The target is the 3-phenylpropionate/trans-cinnamate dioxygenase ferredoxin subunit from Ekhidna.

Target sequence: MKVKLFESQAKAKEVLNDNEPRLVRAEGKEICIVRKGERIFAFQDACAHMGENLHKGKTNYLNEIVCPLHTYRFNMKTGEEAEQRCKSLKVYDIITDSEGIHLEI

Starting antibody Fv, with heavy (HC) and light (LC) chains each numbered sequentially: VH: EVQLVQSGAEVKKPGSSVKVSCKASGGSSRNQFISWVRQAPGQGLEWMGVIDIDDGLPNYAQKFQGRVTITADESTSTAYMELSSLRSEDTAVYYCARIDRSAPALAYWGQGTLVTVSS VL: NFMLTQPHSVSESPGKTVTISCTRSSGSIRSYIVQWYQQRPGSAPTTVIYESKKLASGVPDRFSGSIDSSSNSASLTISGLKTEDEADYYCQSESHESMEAVFGGGTKLTVL

Predicted starting complex, target first:
Amino acid sequence: MKVKLFESQAKAKEVLNDNEPRLVRAEGKEICIVRKGERIFAFQDACAHMGENLHKGKTNYLNEIVCPLHTYRFNMKTGEEAEQRCKSLKVYDIITDSEGIHLEI
Amino acid sequence: EVQLVQSGAEVKKPGSSVKVSCKASGGSSRNQFISWVRQAPGQGLEWMGVIDIDDGLPNYAQKFQGRVTITADESTSTAYMELSSLRSEDTAVYYCARIDRSAPALAYWGQGTLVTVSS
Amino acid sequence: NFMLTQPHSVSESPGKTVTISCTRSSGSIRSYIVQWYQQRPGSAPTTVIYESKKLASGVPDRFSGSIDSSSNSASLTISGLKTEDEADYYCQSESHESMEAVFGGGTKLTVL
Repeated sequence: MKVKLFESQAKAKEVLNDNEPRLVRAEGKEICIVRKGERIFAFQDACAHMGENLHKGKTNYLNEIVCPLHTYRFNMKTGEEAEQRCKSLKVYDIITDSEGIHLEI
Repeated sequence: EVQLVQSGAEVKKPGSSVKVSCKASGGSSRNQFISWVRQAPGQGLEWMGVIDIDDGLPNYAQKFQGRVTITADESTSTAYMELSSLRSEDTAVYYCARIDRSAPALAYWGQGTLVTVSS
Repeated sequence: NFMLTQPHSVSESPGKTVTISCTRSSGSIRSYIVQWYQQRPGSAPTTVIYESKKLASGVPDRFSGSIDSSSNSASLTISGLKTEDEADYYCQSESHESMEAVFGGGTKLTVL
């Protein structure tokens, strides 16, 4: 199922600051998104360790989302925790087409 | 046993560009990050940027933004650093280093590439 | 953006203990990972401490890392100092906002 996030790359860049986590609510799910250039990462907002909100966290120079509670680090592309101490995050595909930029749930 | 082999020394004129290569071998092919660090003669280490070999997404130090381009060729496990608009203060040894994501230190270093910028 | 400030040089006698400081100019140092590297003349750096306090493989346990929130600094401590410890030492940390790593200016350790 596709949910349109943005009409274009230009609109995405206008709305989303680079590397700044943001919360999206779609289809009863809370999803954290992060834009880096023209790429958008999308993953579950609940930290897989203790459920803390990842959109309240920070990114780092290794393209990881860092949980604000216990500093667990998750790869934004794969959802994998850096030391494999907990489950991977569910990650979501971003699809760009002539209609815009979409989140696939 | 991870190894990083860099391209050879270069002599460049001011205003030109240099492109240094760094070929990684050994170790896991997943979760490979290659960082670029330079060191001018008698000076300290200076972080330039990093790239994920798997997807080609770089992060740059602000000081080099606009002059540095870091790229990767996943098929050859090779990273490249290109520095443009060279000046004499860009004379340095340029190191590549691999970051293991699970232990996020610069654990494996190339031999270094001397780039000399002189008129 | 931020800076990491290290003393330019330190010296101490064999068998003694030395501490090298690394002070962060902005942002709480406790919120960031700090690494320590050793560089001998003519060689690439090697990792000594990662994730602020963890010893890299093959590093003697007389090396240790610590964080002091009150001074906003990290420290590398070398006890039982040996002549082979004579090297340059660099701290490194990160900025989450700019997505970069940053090195300290380096400290030359002399063992006399």

All structures and binding outcomes here are computed predictions, and none has been checked by experiment.

Round 1 makes two substitutions, N to I at HC position 59 and R to H at HC position 101. HC N59, in CDR-H2, hydrogen-bonds to target K36, N63 and the Y61 backbone. HC R101, in CDR-H3, forms a salt bridge with target E64, lies against N75 and A82, and has backbone-mediated hydrogen bonds with R73 and E80. Predicted engagement of the target wanes sharply, so the starting design remains the baseline. The variant cannot be placed reliably on the target. Lost polar contacts are a plausible cause, but the two effects cannot be separated.

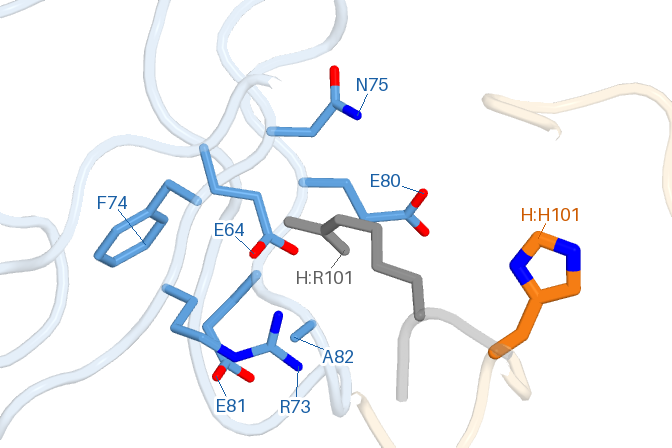
R to H at HC position 101, with the old side chain gray, the new one orange, and target residues including E64, R73 and N75 blue. The close-ups each come from a single predicted structure, whose polar contacts are dashed; the text goes by what most predictions agree on, which may be fewer bonds.

Round 2 tries R to L at HC position 101, replacing the arginine that pairs with target E64. What happens to predicted binding is that it stays about level, and the baseline stands. Leucine only grazes target R73 and A82, while LC Q92 gains a hydrogen bond to target Y61. The salt bridge seems dispensable in this setting, perhaps because the new bond compensates.

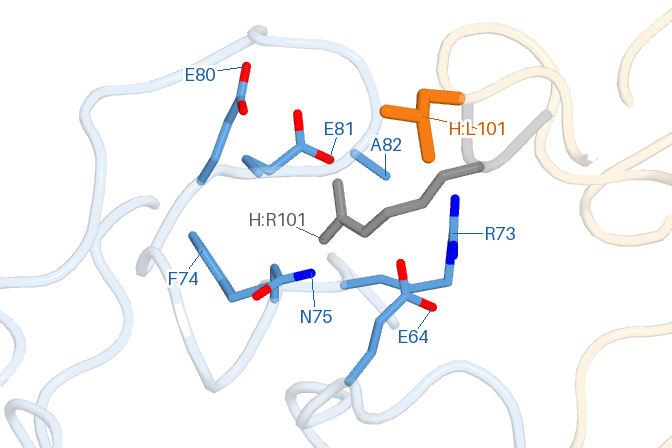
R to L at HC position 101, with target E64, R73, N75 and A82.

Round 3 puts N to Y at HC position 31, a CDR-H1 site in faint contact with target N75 and E80. Predicted affinity for the target: roughly maintained, and the substitution is not kept. Tyrosine rests against target N75 and T78, but HC R101 loses its salt bridge to target E64 and HC L57 leaves target F41. The gains and losses probably cancel.

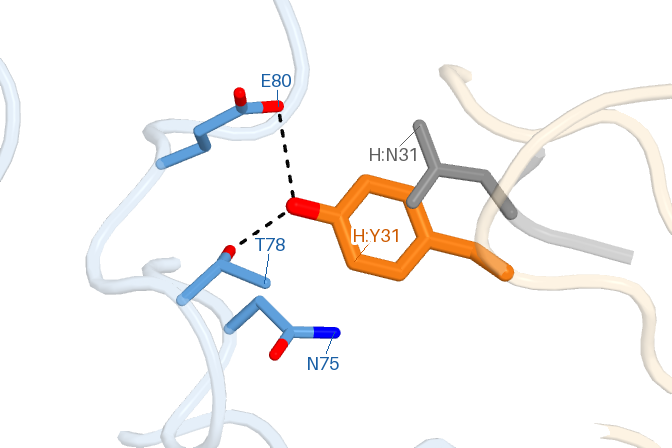
N to Y at HC position 31, with target N75, T78 and E80.

Round 4 combines M to T at LC position 99 with E to Y at LC position 100, both in CDR-L3. The methionine lies across target N19, T59, N60 and N63, while the glutamate just brushes target Y61. The double change hurts predicted binding and is dropped. No dependable model of the complex emerges, so contacts cannot tell us which substitution is responsible.

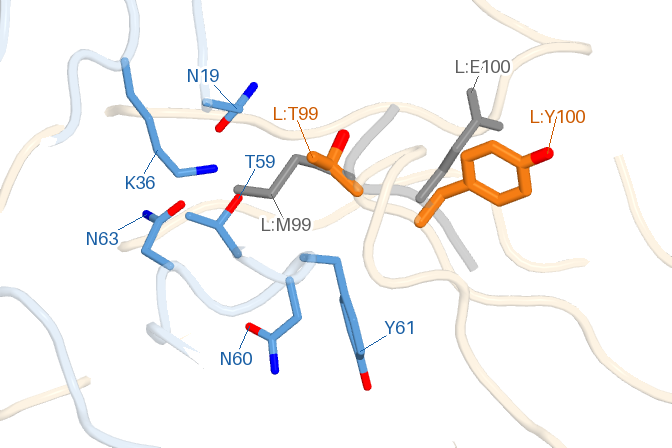
M to T at LC position 99 and E to Y at LC position 100, with target N19, T59, N60, Y61 and N63.

Round 5 makes I to V at HC position 99, where CDR-H3 meets target L62. After this substitution, the binder is expected to show about the same affinity as the baseline, which stays. Valine still reaches target L62, suggesting that a slightly smaller hydrophobic group suffices. Elsewhere, the LC E97 backbone gains a hydrogen bond to target N19, while HC R101 and LC E94 lose some packing.

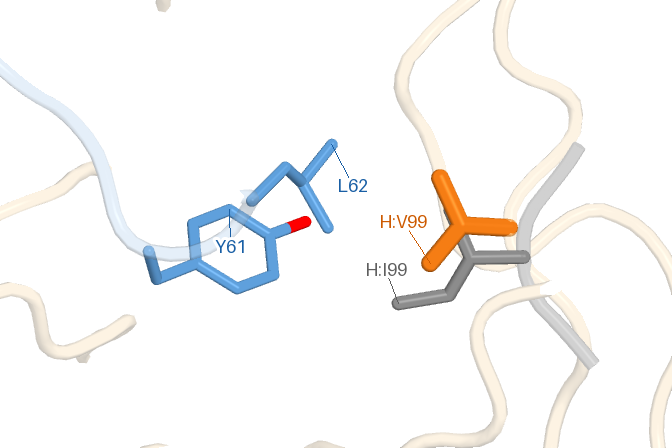
I to V at HC position 99, with target Y61 and L62.

Round 6 pairs I to W at HC position 99 with E to L at LC position 94. The old residues touch target L62 and Y61, respectively. Modelled engagement of the target falls steeply, and both substitutions are discarded. There is no trustworthy bound structure to inspect. Tryptophan may be too bulky beside target L62, although losing the glutamate could also matter.

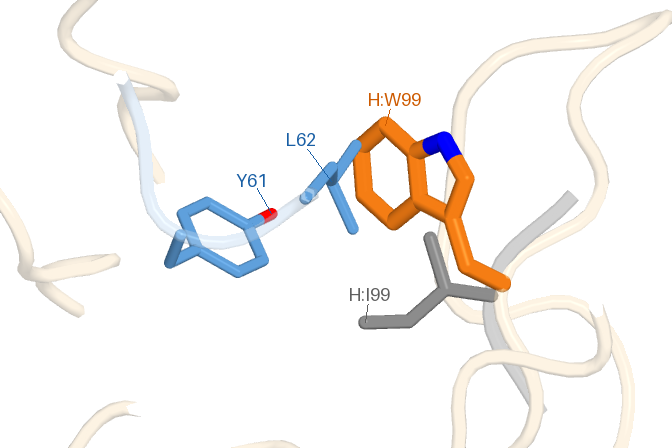
I to W at HC position 99, with target Y61 and L62.

Round 7 brings S to A at HC position 102 and S to L at LC position 98. The HC serine skims target R73, A82 and E83, and the LC serine has no consistent partner on the target. What happens to predicted binding is that it goes up, making this pair part of the new baseline. Alanine keeps the same light contacts and leucine finds no stable ones, though LC Q92 gains a hydrogen bond to target Y61. An indirect effect on loop shape is possible, but neither substitution can be credited alone.

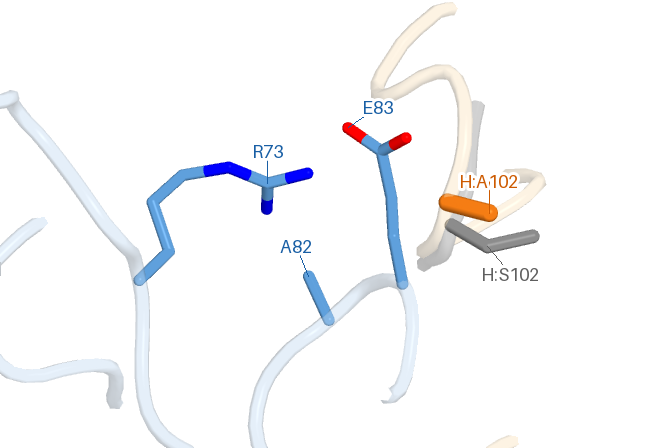
S to A at HC position 102, with target R73, A82 and E83.

Round 8 takes M to T at LC position 99 by itself. In this baseline, the methionine contacts target N19, K36, T59, N60 and N63. Predicted affinity for the target: improved, so threonine is carried forward. It only grazes target Y61, but neighbouring LC L98 now settles against target K58 and N60, and HC N59 against target Y61. LC Q92, E94 and H96 give up some contact. The smaller side chain probably lets the loop bring leucine onto the surface. The loss in round 4 may therefore reflect the tyrosine at LC position 100, or the absence of LC L98.

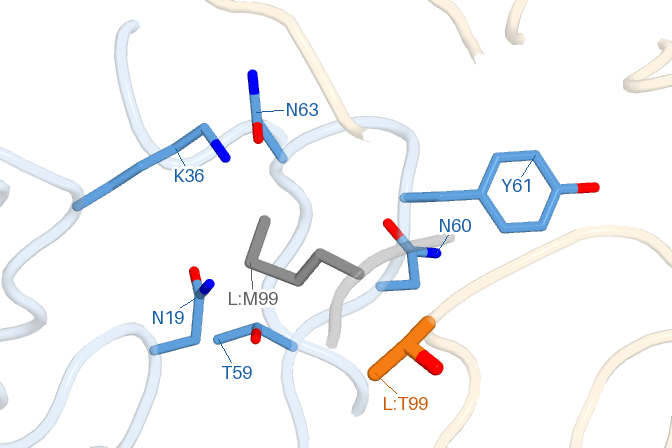
M to T at LC position 99, with target N19, K36, T59, N60, Y61 and N63.

Round 9 tests L to F at LC position 98. The leucine sits against target K58 and N60 and shares a main-chain hydrogen bond with target Y61. The change hurts computed binding, so leucine stays. Phenylalanine retains all those interactions, which leaves the loss unexplained by contacts. A flat, rigid ring may fit less comfortably than a branched aliphatic group.

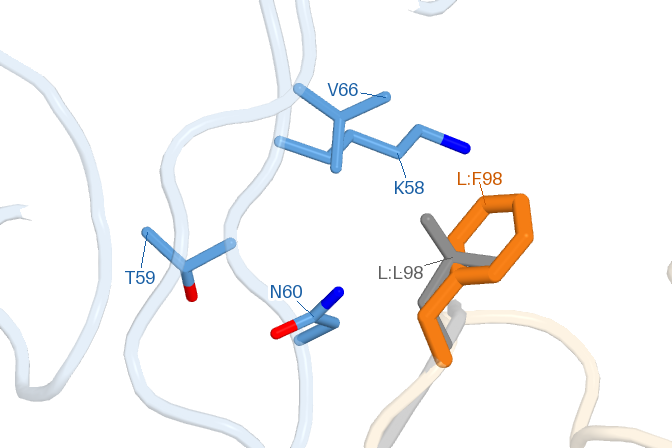
L to F at LC position 98, with target K58, T59, N60 and V66.

Round 10 introduces L to M at HC position 106, a CDR-H3 residue with no lasting target contact. After this substitution, the binder shows a predicted gain in affinity and becomes the baseline. Methionine also stays off the target. However, HC N31 gains a hydrogen bond to target N75, and HC R101 trades its bond to the target E80 backbone for one to the L62 backbone. The flexible methionine may adjust how the loop sits within the antibody.

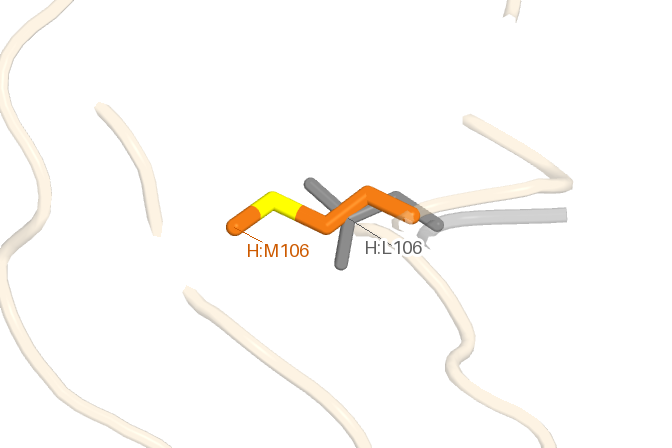
L to M at HC position 106, with no target residue near enough to draw.

Round 11 makes F to A at HC position 33, whose ring extends from CDR-H1 onto target L62. Predicted engagement persists essentially unchanged, and the baseline keeps phenylalanine. Alanine hardly reaches target L62, but HC P104 now contacts it, and the HC A102 backbone bonds to target R73. These gains may offset both the missing ring and the lost links from HC N31 to target N75 and HC R101 to target E64.

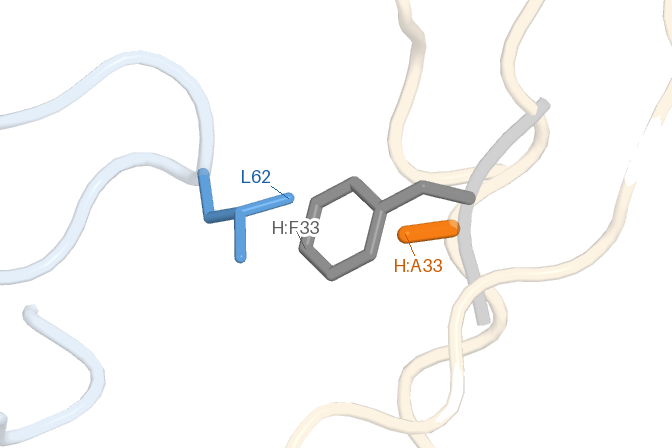
F to A at HC position 33, with target L62.

Round 12 tries P to A at HC position 58, a CDR-H2 residue whose backbone hydrogen-bonds to target K36. What happens to modelled binding is that it more or less stays put, so proline remains. Alanine makes the same bond, as is reasonable for an interaction that needs no particular side chain.

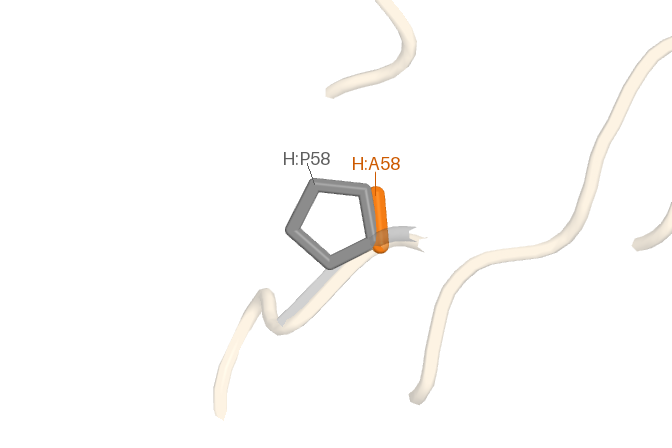
P to A at HC position 58, with no target residue close enough to show.

Round 13 makes R to Q at HC position 101. Here the arginine pairs with target E64, rests on N75 and A82, and hydrogen-bonds with R73 and the L62 backbone. Predicted affinity for the target: worsened, and arginine is retained. Glutamine hydrogen-bonds to target E64 and keeps the backbone bond to R73, but loses the charge pairing, the packing and the L62 bond. Since leucine is tolerated in round 2, charge alone is an unlikely explanation. A greasy stretch of side chain may matter, or this baseline may depend more on arginine.

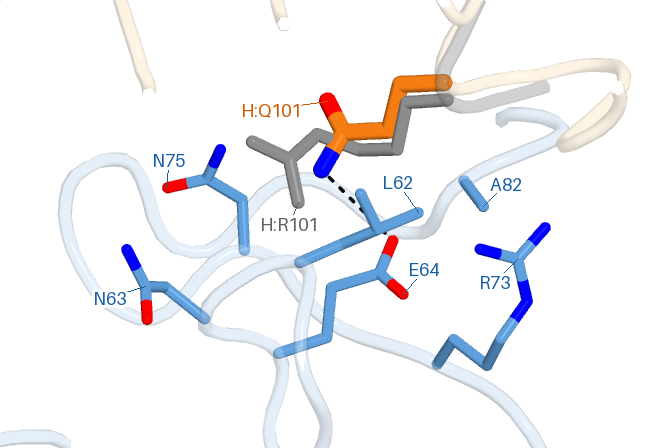
R to Q at HC position 101, with target L62, E64, R73, N75 and A82.

Round 14 puts A to N at HC position 102, where alanine lightly touches target R73, A82 and E83. The change is predicted to hurt binding and is left behind. Asparagine brushes target A82 and Q84, while hydrogen bonds disappear from HC R101 to target L62 and R73, and from HC N31 to target N75. The larger polar group seems to unsettle nearby residues without making a firm contact itself.

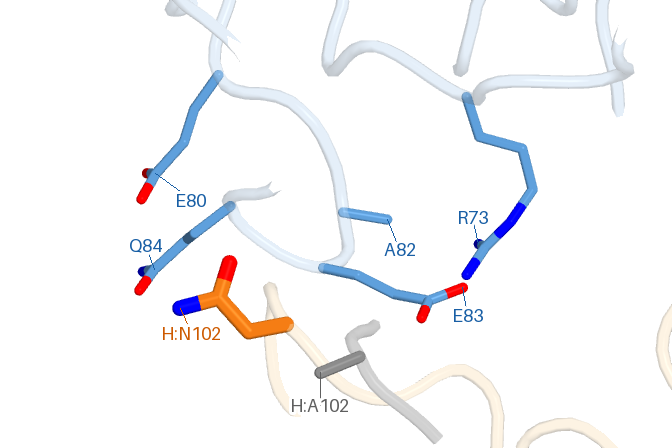
A to N at HC position 102, with target R73, A82, E83 and Q84.

Round 15 combines L to Y at HC position 57 with N to F at HC position 59. The leucine lies against target K36 and F41, and the asparagine bonds to target K36, N63 and the Y61 backbone. After these substitutions, the binder shows a large predicted loss in affinity relative to the baseline, and neither is kept. Tyrosine shifts to target R39, while phenylalanine touches target K36 and N63 but cannot replace the amide's hydrogen bonds. HC V50 loses target Y61, and the LC contacts rearrange. Lost polar bonds and added bulk could both contribute.

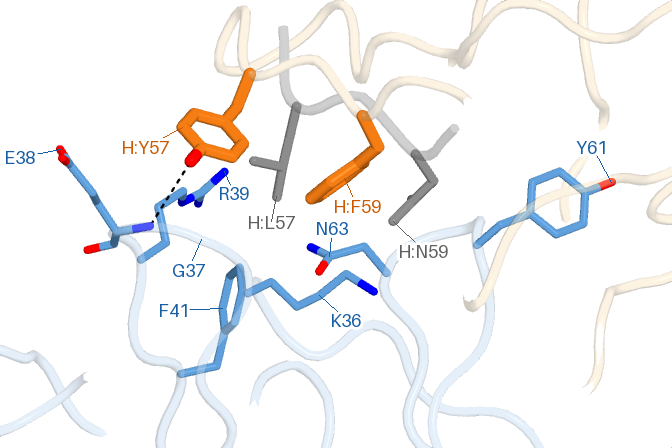
L to Y at HC position 57 and N to F at HC position 59, with target K36, R39, F41, Y61 and N63.

Round 16 joins F to A at HC position 33 with V to I at LC position 34. The phenylalanine contacts target L62, whereas the CDR-L1 valine has no regular target partner. Computed engagement holds about steady, leaving the baseline in place. Isoleucine stays clear of the target, and HC P104 again meets target L62 as alanine all but loses it. HC N31 switches from target N75 to K77. The similarity to round 11 suggests that isoleucine adds little.

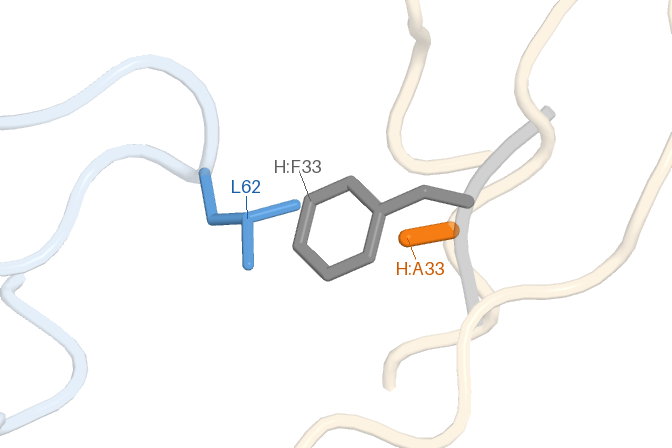
F to A at HC position 33, shown beside target L62.

Round 17 tests P to W at HC position 58, where the backbone bonds to target K36. What happens to predicted binding is that it stays much the same, and tryptophan is not adopted. The backbone bond moves to target N63. HC V50 and LC E94 gain packing on target L62 and Y61, respectively, while HC R101 and LC H96 lose hydrogen bonding. Together with the alanine result, this suggests that side-chain size matters little here.

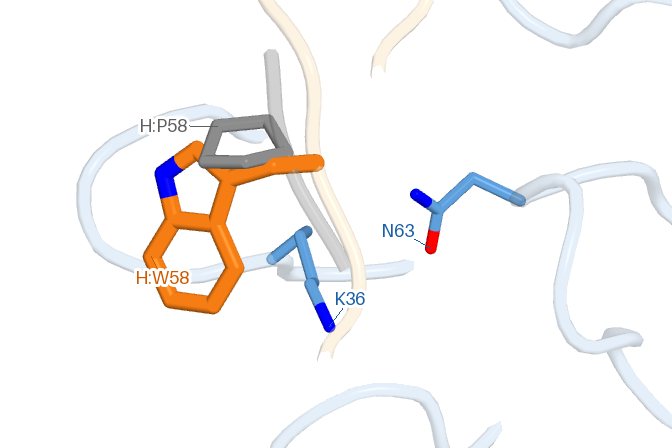
P to W at HC position 58, with target K36 and N63.

The best design is the round 10 baseline, predicted to bind far better than the start, with a confidently modelled interface. It carries S to A at HC position 102, L to M at HC position 106, S to L at LC position 98 and M to T at LC position 99.

Final sequence: VH: EVQLVQSGAEVKKPGSSVKVSCKASGGSSRNQFISWVRQAPGQGLEWMGVIDIDDGLPNYAQKFQGRVTITADESTSTAYMELSSLRSEDTAVYYCARIDRAAPAMAYWGQGTLVTVSS VL: NFMLTQPHSVSESPGKTVTISCTRSSGSIRSYIVQWYQQRPGSAPTTVIYESKKLASGVPDRFSGSIDSSSNSASLTISGLKTEDEADYYCQSESHELTEAVFGGGTKLTVL

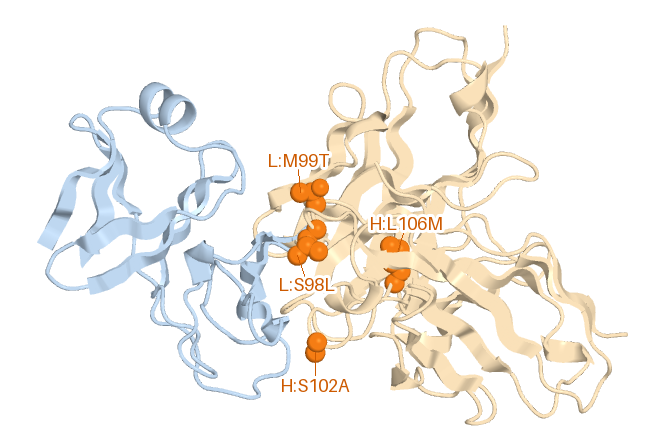
The whole final complex, with the target pale blue, the binder pale orange, and side chains that differ from the start as orange spheres.

The predictions favor a binder that surrounds target Y61 and L62 with nonpolar groups: HC W47, HC V50 and LC A101 at the tyrosine, and HC F33 and I99 at the leucine. Beside them, HC L57 covers target K36 and F41, and the small amide of HC N59 supplies hydrogen bonds. Complementary charges complete the site, with HC D52 and D55 at target K77, HC D55 also at target R39, HC R30 at target E80, LC E51 at target R73 and LC K54 at target E83, though none of these is varied.

In CDR-L3, the models prefer leucine at LC position 98 next to a small threonine at 99. In CDR-H3, they favor keeping arginine at HC position 101 (leucine is comparable in the starting design), a small residue at 102 and methionine at 106. HC position 33 tolerates alanine, 99 tolerates valine, and 58 accepts both small and large side chains.

The predictions argue against glutamine at HC position 101, asparagine at HC position 102 and phenylalanine at LC position 98. The largest predicted losses come with replacing HC N59 by a hydrophobic residue or HC I99 by tryptophan, so those are best avoided too, although each is seen only alongside another substitution.